# Substitutions in a nanobody designed against a Bacillota SH3 domain-containing protein

The target was an SH3 domain-containing protein from Bacillota.

Target sequence: MVIRSYESSSPDPIVLRKGERVILGQTYEGEENWPHWVFCSKPDRSQGGWVPEQIISRGIEDGVIKENYSAKELTMAENEVVQGLKELNGWVWCKRLNNHEIGWFPKDNLKELT

Starting nanobody, numbered sequentially along the chain: QVQLQESGGGLVQAGGSLRLSCAASGSIFKVLMEGWYRQAPGKQRELLASIDSDGSTYYADSVKDRFTISRDNAKNTVYLQINSLKPEDTAVYYCNSLLQRRPLSVQWYWGQGTQVTVSS

Here is the predicted structure of the unmutated complex.
Amino acid sequence: MVIRSYESSSPDPIVLRKGERVILGQTYEGEENWPHWVFCSKPDRSQGGWVPEQIISRGIEDGVIKENYSAKELTMAENEVVQGLKELNGWVWCKRLNNHEIGWFPKDNLKELT
Amino acid sequence: QVQLQESGGGLVQAGGSLRLSCAASGSIFKVLMEGWYRQAPGKQRELLASIDSDGSTYYADSVKDRFTISRDNAKNTVYLQINSLKPEDTAVYYCNSLLQRRPLSVQWYWGQGTQVTVSS
Repeated sequence: MVIRSYESSSPDPIVLRKGERVILGQTYEGEENWPHWVFCSKPDRSQGGWVPEQIISRGIEDGVIKENYSAKELTMAENEVVQGLKELNGWVWCKRLNNHEIGWFPKDNLKELT
Repeated sequence: QVQLQESGGGLVQAGGSLRLSCAASGSIFKVLMEGWYRQAPGKQRELLASIDSDGSTYYADSVKDRFTISRDNAKNTVYLQINSLKPEDTAVYYCNSLLQRRPLSVQWYWGQGTQVTVSS
């Protein structure tokens, strides 16, 4: 259940397929406890976004994506109910129960129901 | 808010050079990636060069021998050196920046463009 609202400001999230090559950039360095997010861009630089390190097979300056991935985030208000599908690096990949929308949401803004 | 200001365009003779500048101002957290594009009348906007925060560069094949992207972090400015200019390089040149927002989200910002005209 959402215990604190969060509004996404990323209107064009990076979308990656399993086996796609990416160019590796910096690791996220914010005040939040969101470790192990790596900035990735497509080789043609058409998209860029944050990717969990766990799904990257790293080369020297590039990597190969291990599974389909979207950096899409959900915007949700308090008391919304979601199904947590997986958790990485302080974020939960969630399915919104009322409309089936899927995306990332901060773990600290969620409470597990009994 | 963030604004990008391009400068350095103008009229130049074939074979000449220009240095385009893109200065960023406003509430900037972190720049993740910057690029230069151009669009000639009746054509699609094309990516010419890109530089990421670690200094890695990309160049389109059409310009890789003549154009150089660089960044001055102290001035929040990205440059495009355009050499050996040809009439077919005539276009409006745009810069953009991909900025980190406070969460893990990112947002593109674009300049207004600067005209480059190459005379024969």

All structures and binding outcomes described here were computed, and none was measured in an assay.

## P103G

The first variant replaced binder P103, a CDR3 residue that rested against target W34, with glycine. The substitution was predicted to boost binding greatly, and this variant became the template, the best design so far and the basis for further changes.

G103 only grazed target Y6, Y28, W34 and W91. Binder S105 gained a hydrogen bond to the backbone of target S9, while binder S56 lost one to target R45. Removing the rigid proline ring probably let the loop settle more comfortably among these aromatic residues.

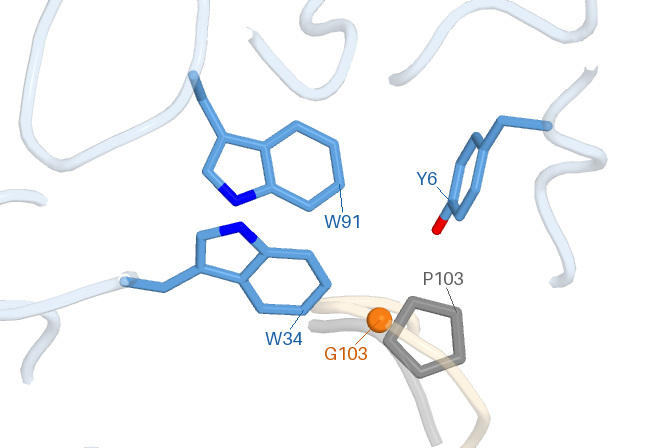
P103G near target Y6, W34 and W91, with the old side chain in gray, the new residue in orange and the target's residues in blue. Here and below, any dashes link polar atoms that lie close in one sampled model; a bond that most other predictions lack is treated as absent in the text.

## S50Q

In CDR2, binder S50 lay against target R45 and was lengthened to glutamine. The variant ranked lower and was set aside. Q50 both touched and hydrogen-bonded to R45, but binder M33 lost its contact with that arginine, suggesting that the longer side chain disturbed a neighbour's packing.

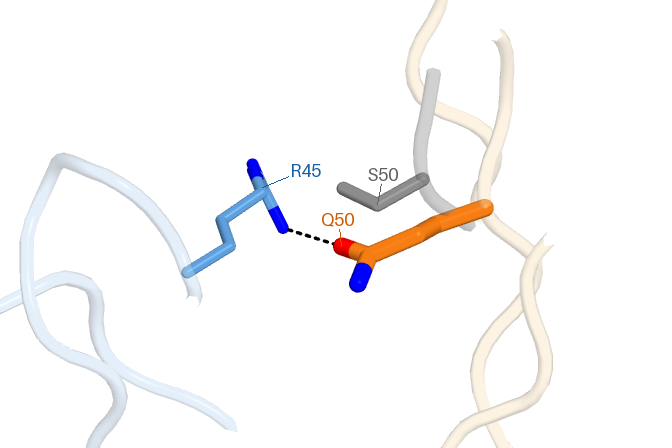
S50Q beside target R45.

## L32N, D52L and Q107R

This variant changed one residue in each CDR. In the template, L32 packed against target F39 and W50, D52 brushed target R45, and Q107 lay on target P11. Predicted affinity increased, and all three substitutions entered the template.

N32 retained only the F39 contact, L52 lightly touched target I23, L24 and S41, and R107 stayed on P11. Binder Q100 moved from target Y28 to pack against and hydrogen-bond with W50, and binder R101 reached target S9. Binder K30 lost a salt bridge to target E29. The smaller N32 may have made room for Q100, but no substitution could be credited individually.

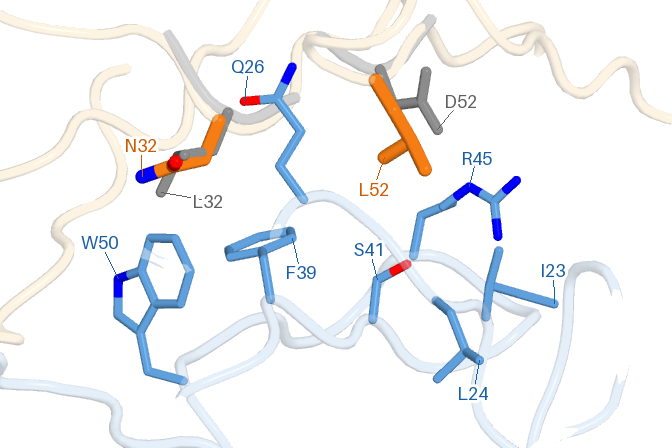
L32N and D52L with target I23, L24, Q26, F39, S41, R45 and W50.

## R101Y

Tyrosine was next placed at CDR3 position 101, where arginine had leaned on target S9. This was predicted to be deleterious, so arginine stayed. Y101 still touched S9, but binder S105 lost its hydrogen bond to the S9 backbone. A rigid ring may have fitted this polar target loop less well than a flexible chain.

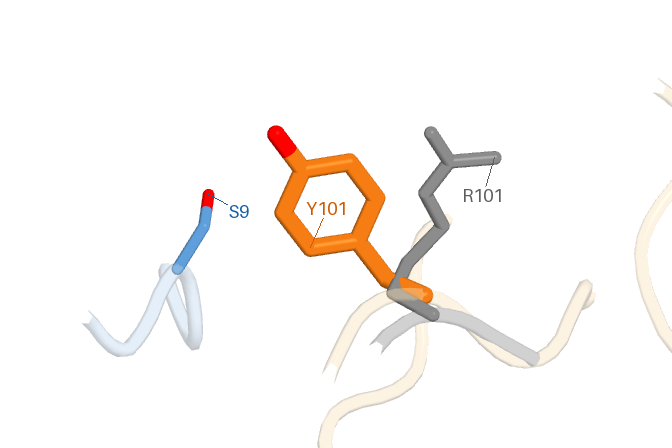
R101Y next to target S9.

## S50Q on the updated template

Binder S50, still against target R45, was again changed to glutamine, now with leucine at position 52. The result was a large predicted loss, and serine was retained. Q50 packed on R45 and bonded to its backbone, yet binder M33 again lost R45, and the backbone of binder R102 lost a hydrogen bond to target Y6. On both templates, an added bond apparently failed to compensate for crowding around the arginine.

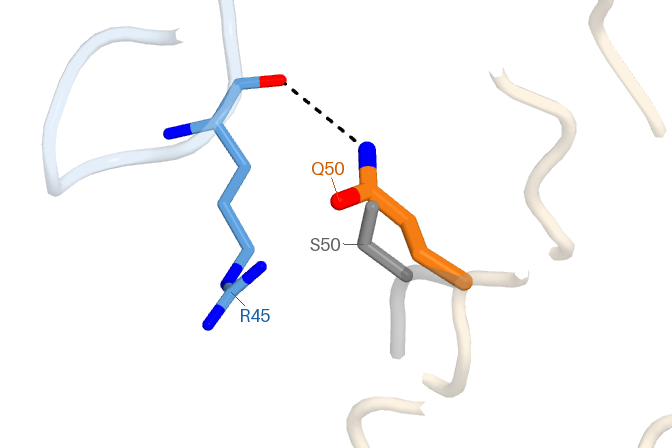
S50Q and target R45 on the updated template.

## M33F

Binder M33 in CDR1 contacted target F39, S41 and R45, and was exchanged for phenylalanine. The variant ranked far lower and was discarded. No reliable binding pose emerged, so new contacts could not be assigned. Methionine can bend to fit between several residues, which a broad, rigid ring plausibly could not do here.

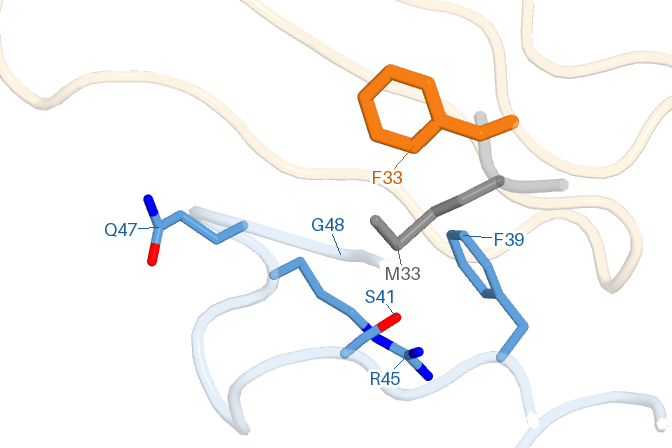
M33F with target F39, S41, R45, Q47 and G48.

## K30I, L98H and L104M

Of these three binder positions, K30 in CDR1 scarcely reached target Q26. In CDR3, L98 covered target F39 and G48, and L104 sat in an aromatic pocket formed by target Y28, W34, W37, W50 and W91. Together the substitutions were predicted to diminish binding sharply, and none was kept.

The complex could not be modelled with confidence. A polar histidine may have suited F39 poorly, or methionine may have filled the pocket less snugly than branched leucine, but the effects were inseparable.

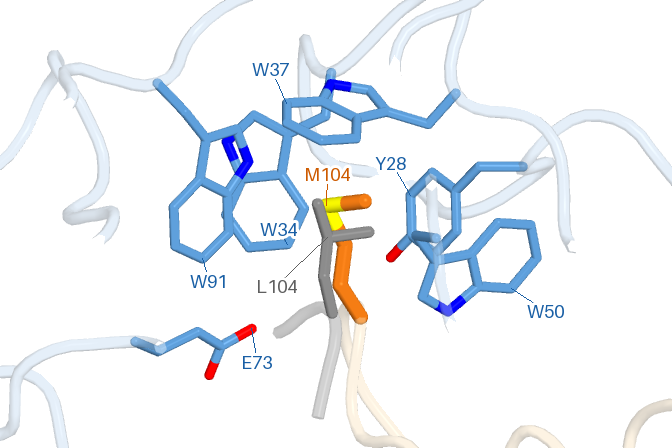
L104M among target Y28, W34, W37, W50, E73 and W91.

## Q100M, R101F and L104D

These substitutions all fell in CDR3, where Q100 hydrogen-bonded to and packed against target W50, R101 touched target S9, and L104 occupied the aromatic pocket. Predicted affinity decreased steeply, leaving the template unchanged.

The pose was again too uncertain to interpret. Burying an aspartate among aromatic rings would be costly, and methionine could not reproduce glutamine's hydrogen bonding, although neither explanation was tested alone.

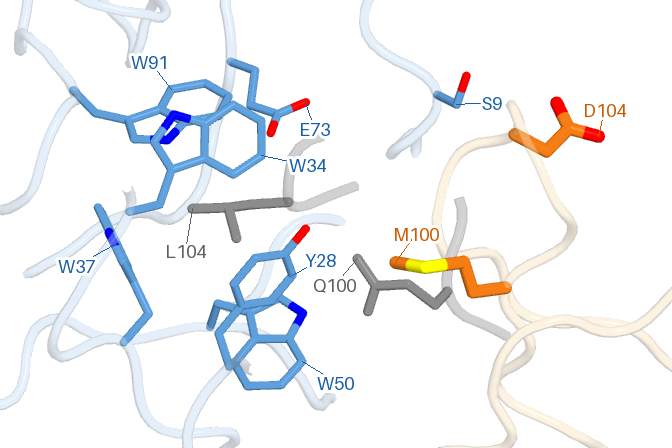
L104D and Q100M, with the variant laid onto the earlier design's pose, near target S9, Y28, W34, W37, W50, E73 and W91.

## R107S

Binder R107 in CDR3, which rested on target P11, was shortened to serine. The variant ranked lower and was not pursued. S107 bonded to the backbone of target S9 but gave up P11, while binder R101 lost S9 and binder R102 lost its backbone bond to target Y6. Arginine's long aliphatic stem probably helped seat the loop against the proline.

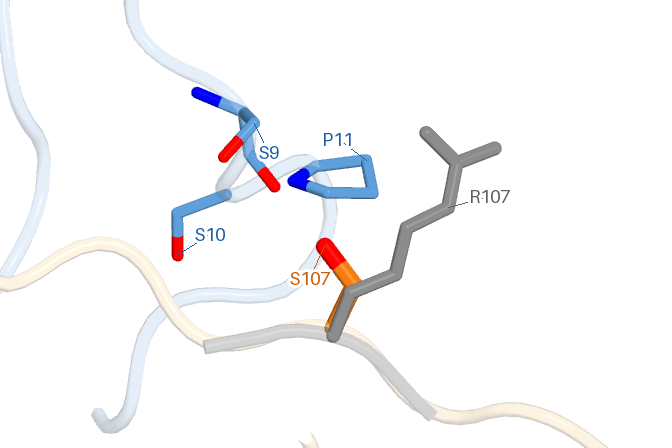
R107S alongside target S9, S10 and P11.

## G103T

Threonine replaced binder G103, which had only skimmed target Y6, Y28, W34 and W91. A large loss was predicted, and glycine remained.

T103 packed against Y6 and W34 and hydrogen-bonded to Y6, while binder K30 and L52 gained contacts with target Q26 and R45, respectively. However, the R101 contact with target S9 and the R102 backbone bond to Y6 both disappeared. Since proline had also ranked far below glycine, backbone freedom or lack of bulk seemed to matter more here than direct contact.

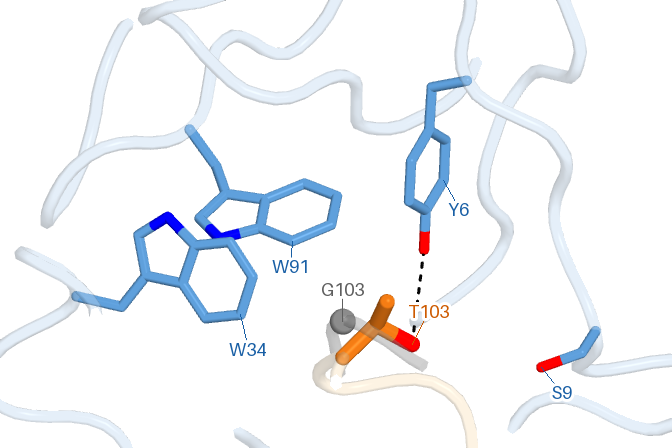
G103T near target Y6, S9, W34 and W91.

## N32L, M33P and R101L

This variant restored leucine at binder position 32, where asparagine touched target F39. It also replaced M33, which contacted target F39, S41 and R45, and R101, which touched target S9. The combination was predicted to be strongly deleterious and was dropped.

No dependable pose was obtained. Proline would shorten the reach of position 33 and constrain the CDR1 backbone, making it a plausible but unproven cause.

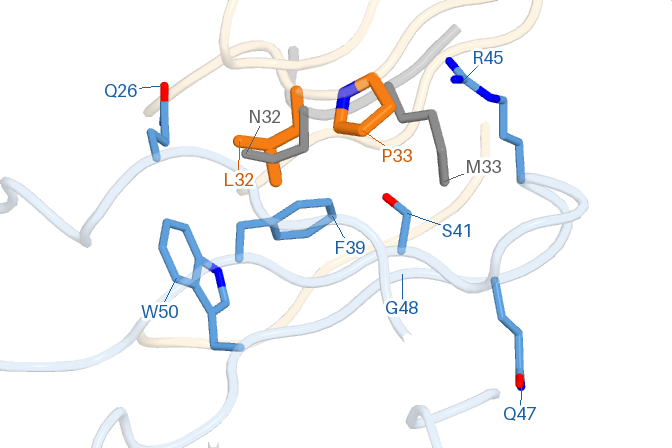
M33P and N32L with target Q26, F39, S41, R45, Q47, G48 and W50.

## L52I

Binder L52 in CDR2, in marginal contact with target I23, L24 and S41, was changed to its isomer isoleucine. The substitution was predicted to be neutral, and the template kept leucine. I52 packed against target I23, F39 and R45 without improving the rank, so this site appeared to accept either hydrophobic shape.

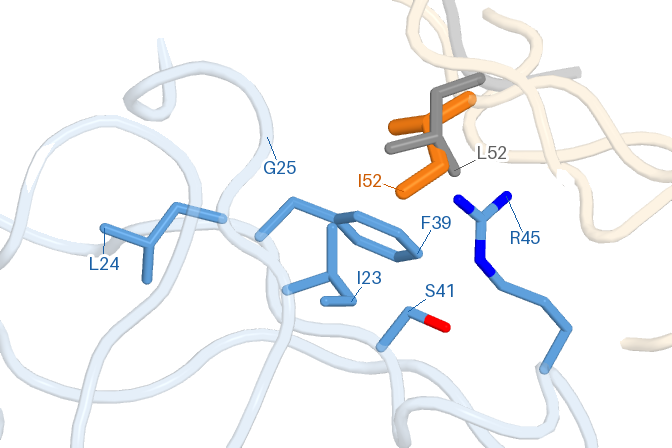
L52I with target I23, L24, G25, F39, S41 and R45.

## S53N, L104F and V106I

In the template, S53 of CDR2 grazed target Q26, L104 filled the aromatic pocket, and the V106 backbone in CDR3 hydrogen-bonded to target S10. Changing all three was predicted to diminish binding greatly, and the variant was rejected.

N53 packed against Q26, but F104 merely brushed target Y28, and I106 made only faint contact with target S9 and W50. Binder R101, R102 and S105 also lost contacts with target S9, Y6 and S10, respectively. Phenylalanine may have been too large for the pocket and dislodged CDR3, although the other substitutions could have contributed.

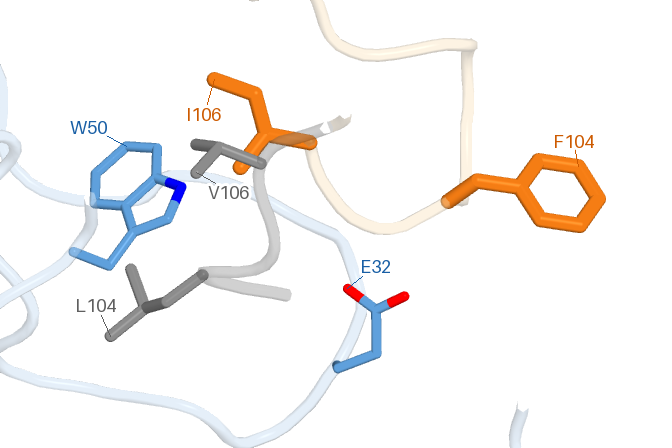
L104F and V106I, with the old binder laid onto the new pose, near target E32 and W50.

## D54N

Binder D54 in CDR2 lay at the fringe of target L24 and Q26 and was converted to asparagine. The variant ranked higher and became the template. N54 hydrogen-bonded to the L24 backbone and packed on target G25. Unlike aspartate, asparagine can donate a side-chain hydrogen bond to a backbone carbonyl, which probably explained the predicted gain.

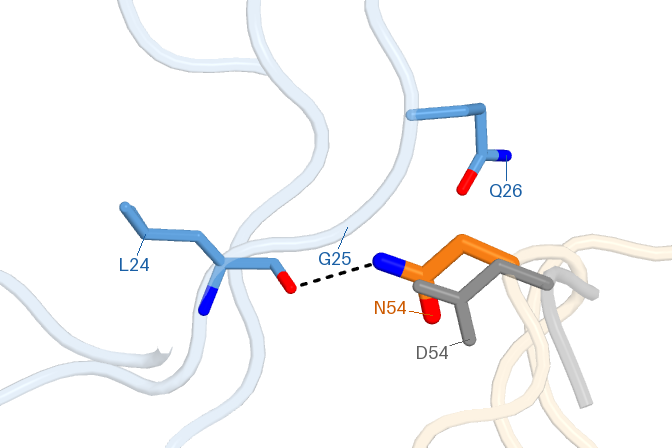
D54N beside target L24, G25 and Q26.

## R101Q

On this template, binder R101 still touched target S9 and was replaced by glutamine. Predicted affinity was essentially unchanged, and arginine was kept. Q101 preserved the S9 contact, implying that a flexible polar chain sufficed without a positive charge.

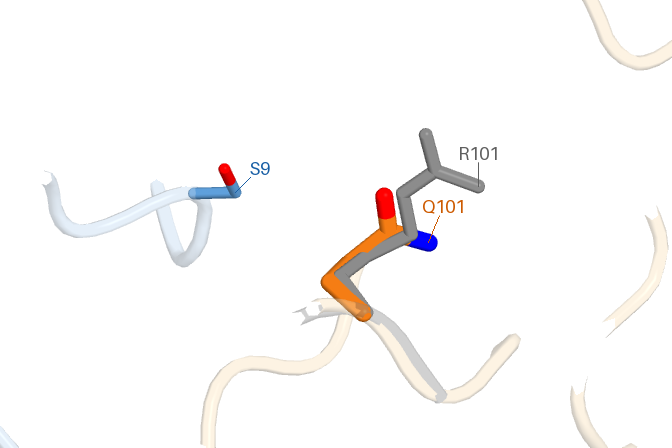
R101Q next to target S9.

## R101Y with N54 present

Tyrosine was tried again in place of binder R101, the residue lying against target S9. Predicted affinity decreased, and the substitution was not adopted. Y101 maintained the contact, and binder R107 even gained a hydrogen bond to S9. The contacts did not explain the result, though it matched the earlier predicted loss with tyrosine.

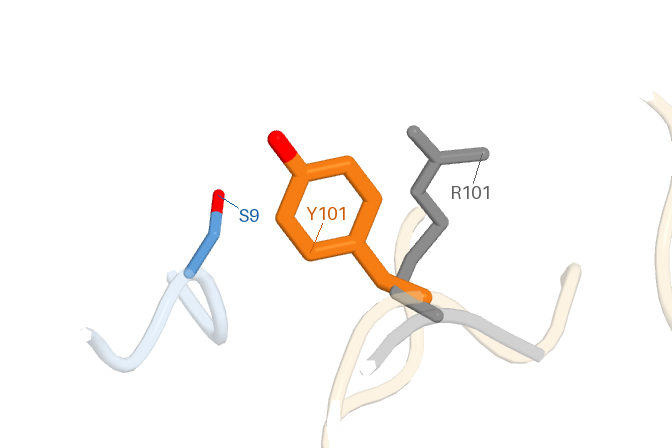
R101Y and target S9 on the template carrying N54.

## The resulting design

The best design overall carried L32N, D52L, D54N, P103G and Q107R. It ranked far higher than the starting nanobody, and its interface was modelled with confidence.

Final sequence: QVQLQESGGGLVQAGGSLRLSCAASGSIFKVNMEGWYRQAPGKQRELLASILSNGSTYYADSVKDRFTISRDNAKNTVYLQINSLKPEDTAVYYCNSLLQRRGLSVRWYWGQGTQVTVSS

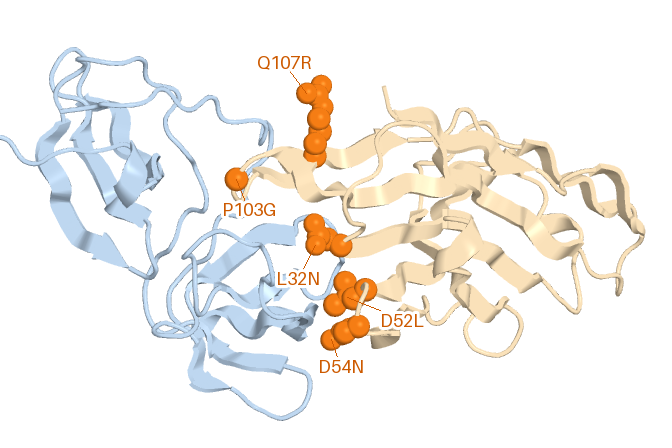
The final complex, with the target in pale blue, the binder in pale orange and side chains that differ from the start as orange spheres.

## What the predictions favored

The predictions favored a binder leucine at 104 in the pocket of target Y28, W34, W37, W50 and W91, preceded by glycine at 103. Every variant replacing L104 ranked far lower, though each carried other changes. Around this anchor, binder Q100 hydrogen-bonded to target W50, and S105 to target Y6, S9 and E73. The backbones of binder R102 and V106 bonded to target Y6 and S10. Arginine was preferred to serine at 107, over target P11, and position 101 suited flexible, polar arginine or glutamine.

A second patch centred on target F39 and R45. Binder N32 and L98 covered F39, flexible M33 spanned both residues, and small S50 bonded to R45, with leucine or isoleucine accepted at 52. At its edge, the predictions favored asparagine at 54, bonding to the target L24 backbone, while binder N32 and S53 bonded to target Q26.

The predictions argued against glutamine at binder position 50, rings at 33 or 101, and proline or threonine at 103. They also discouraged adding a hydrogen bond at the expense of neighbouring contacts, as S50Q, R107S and G103T each did.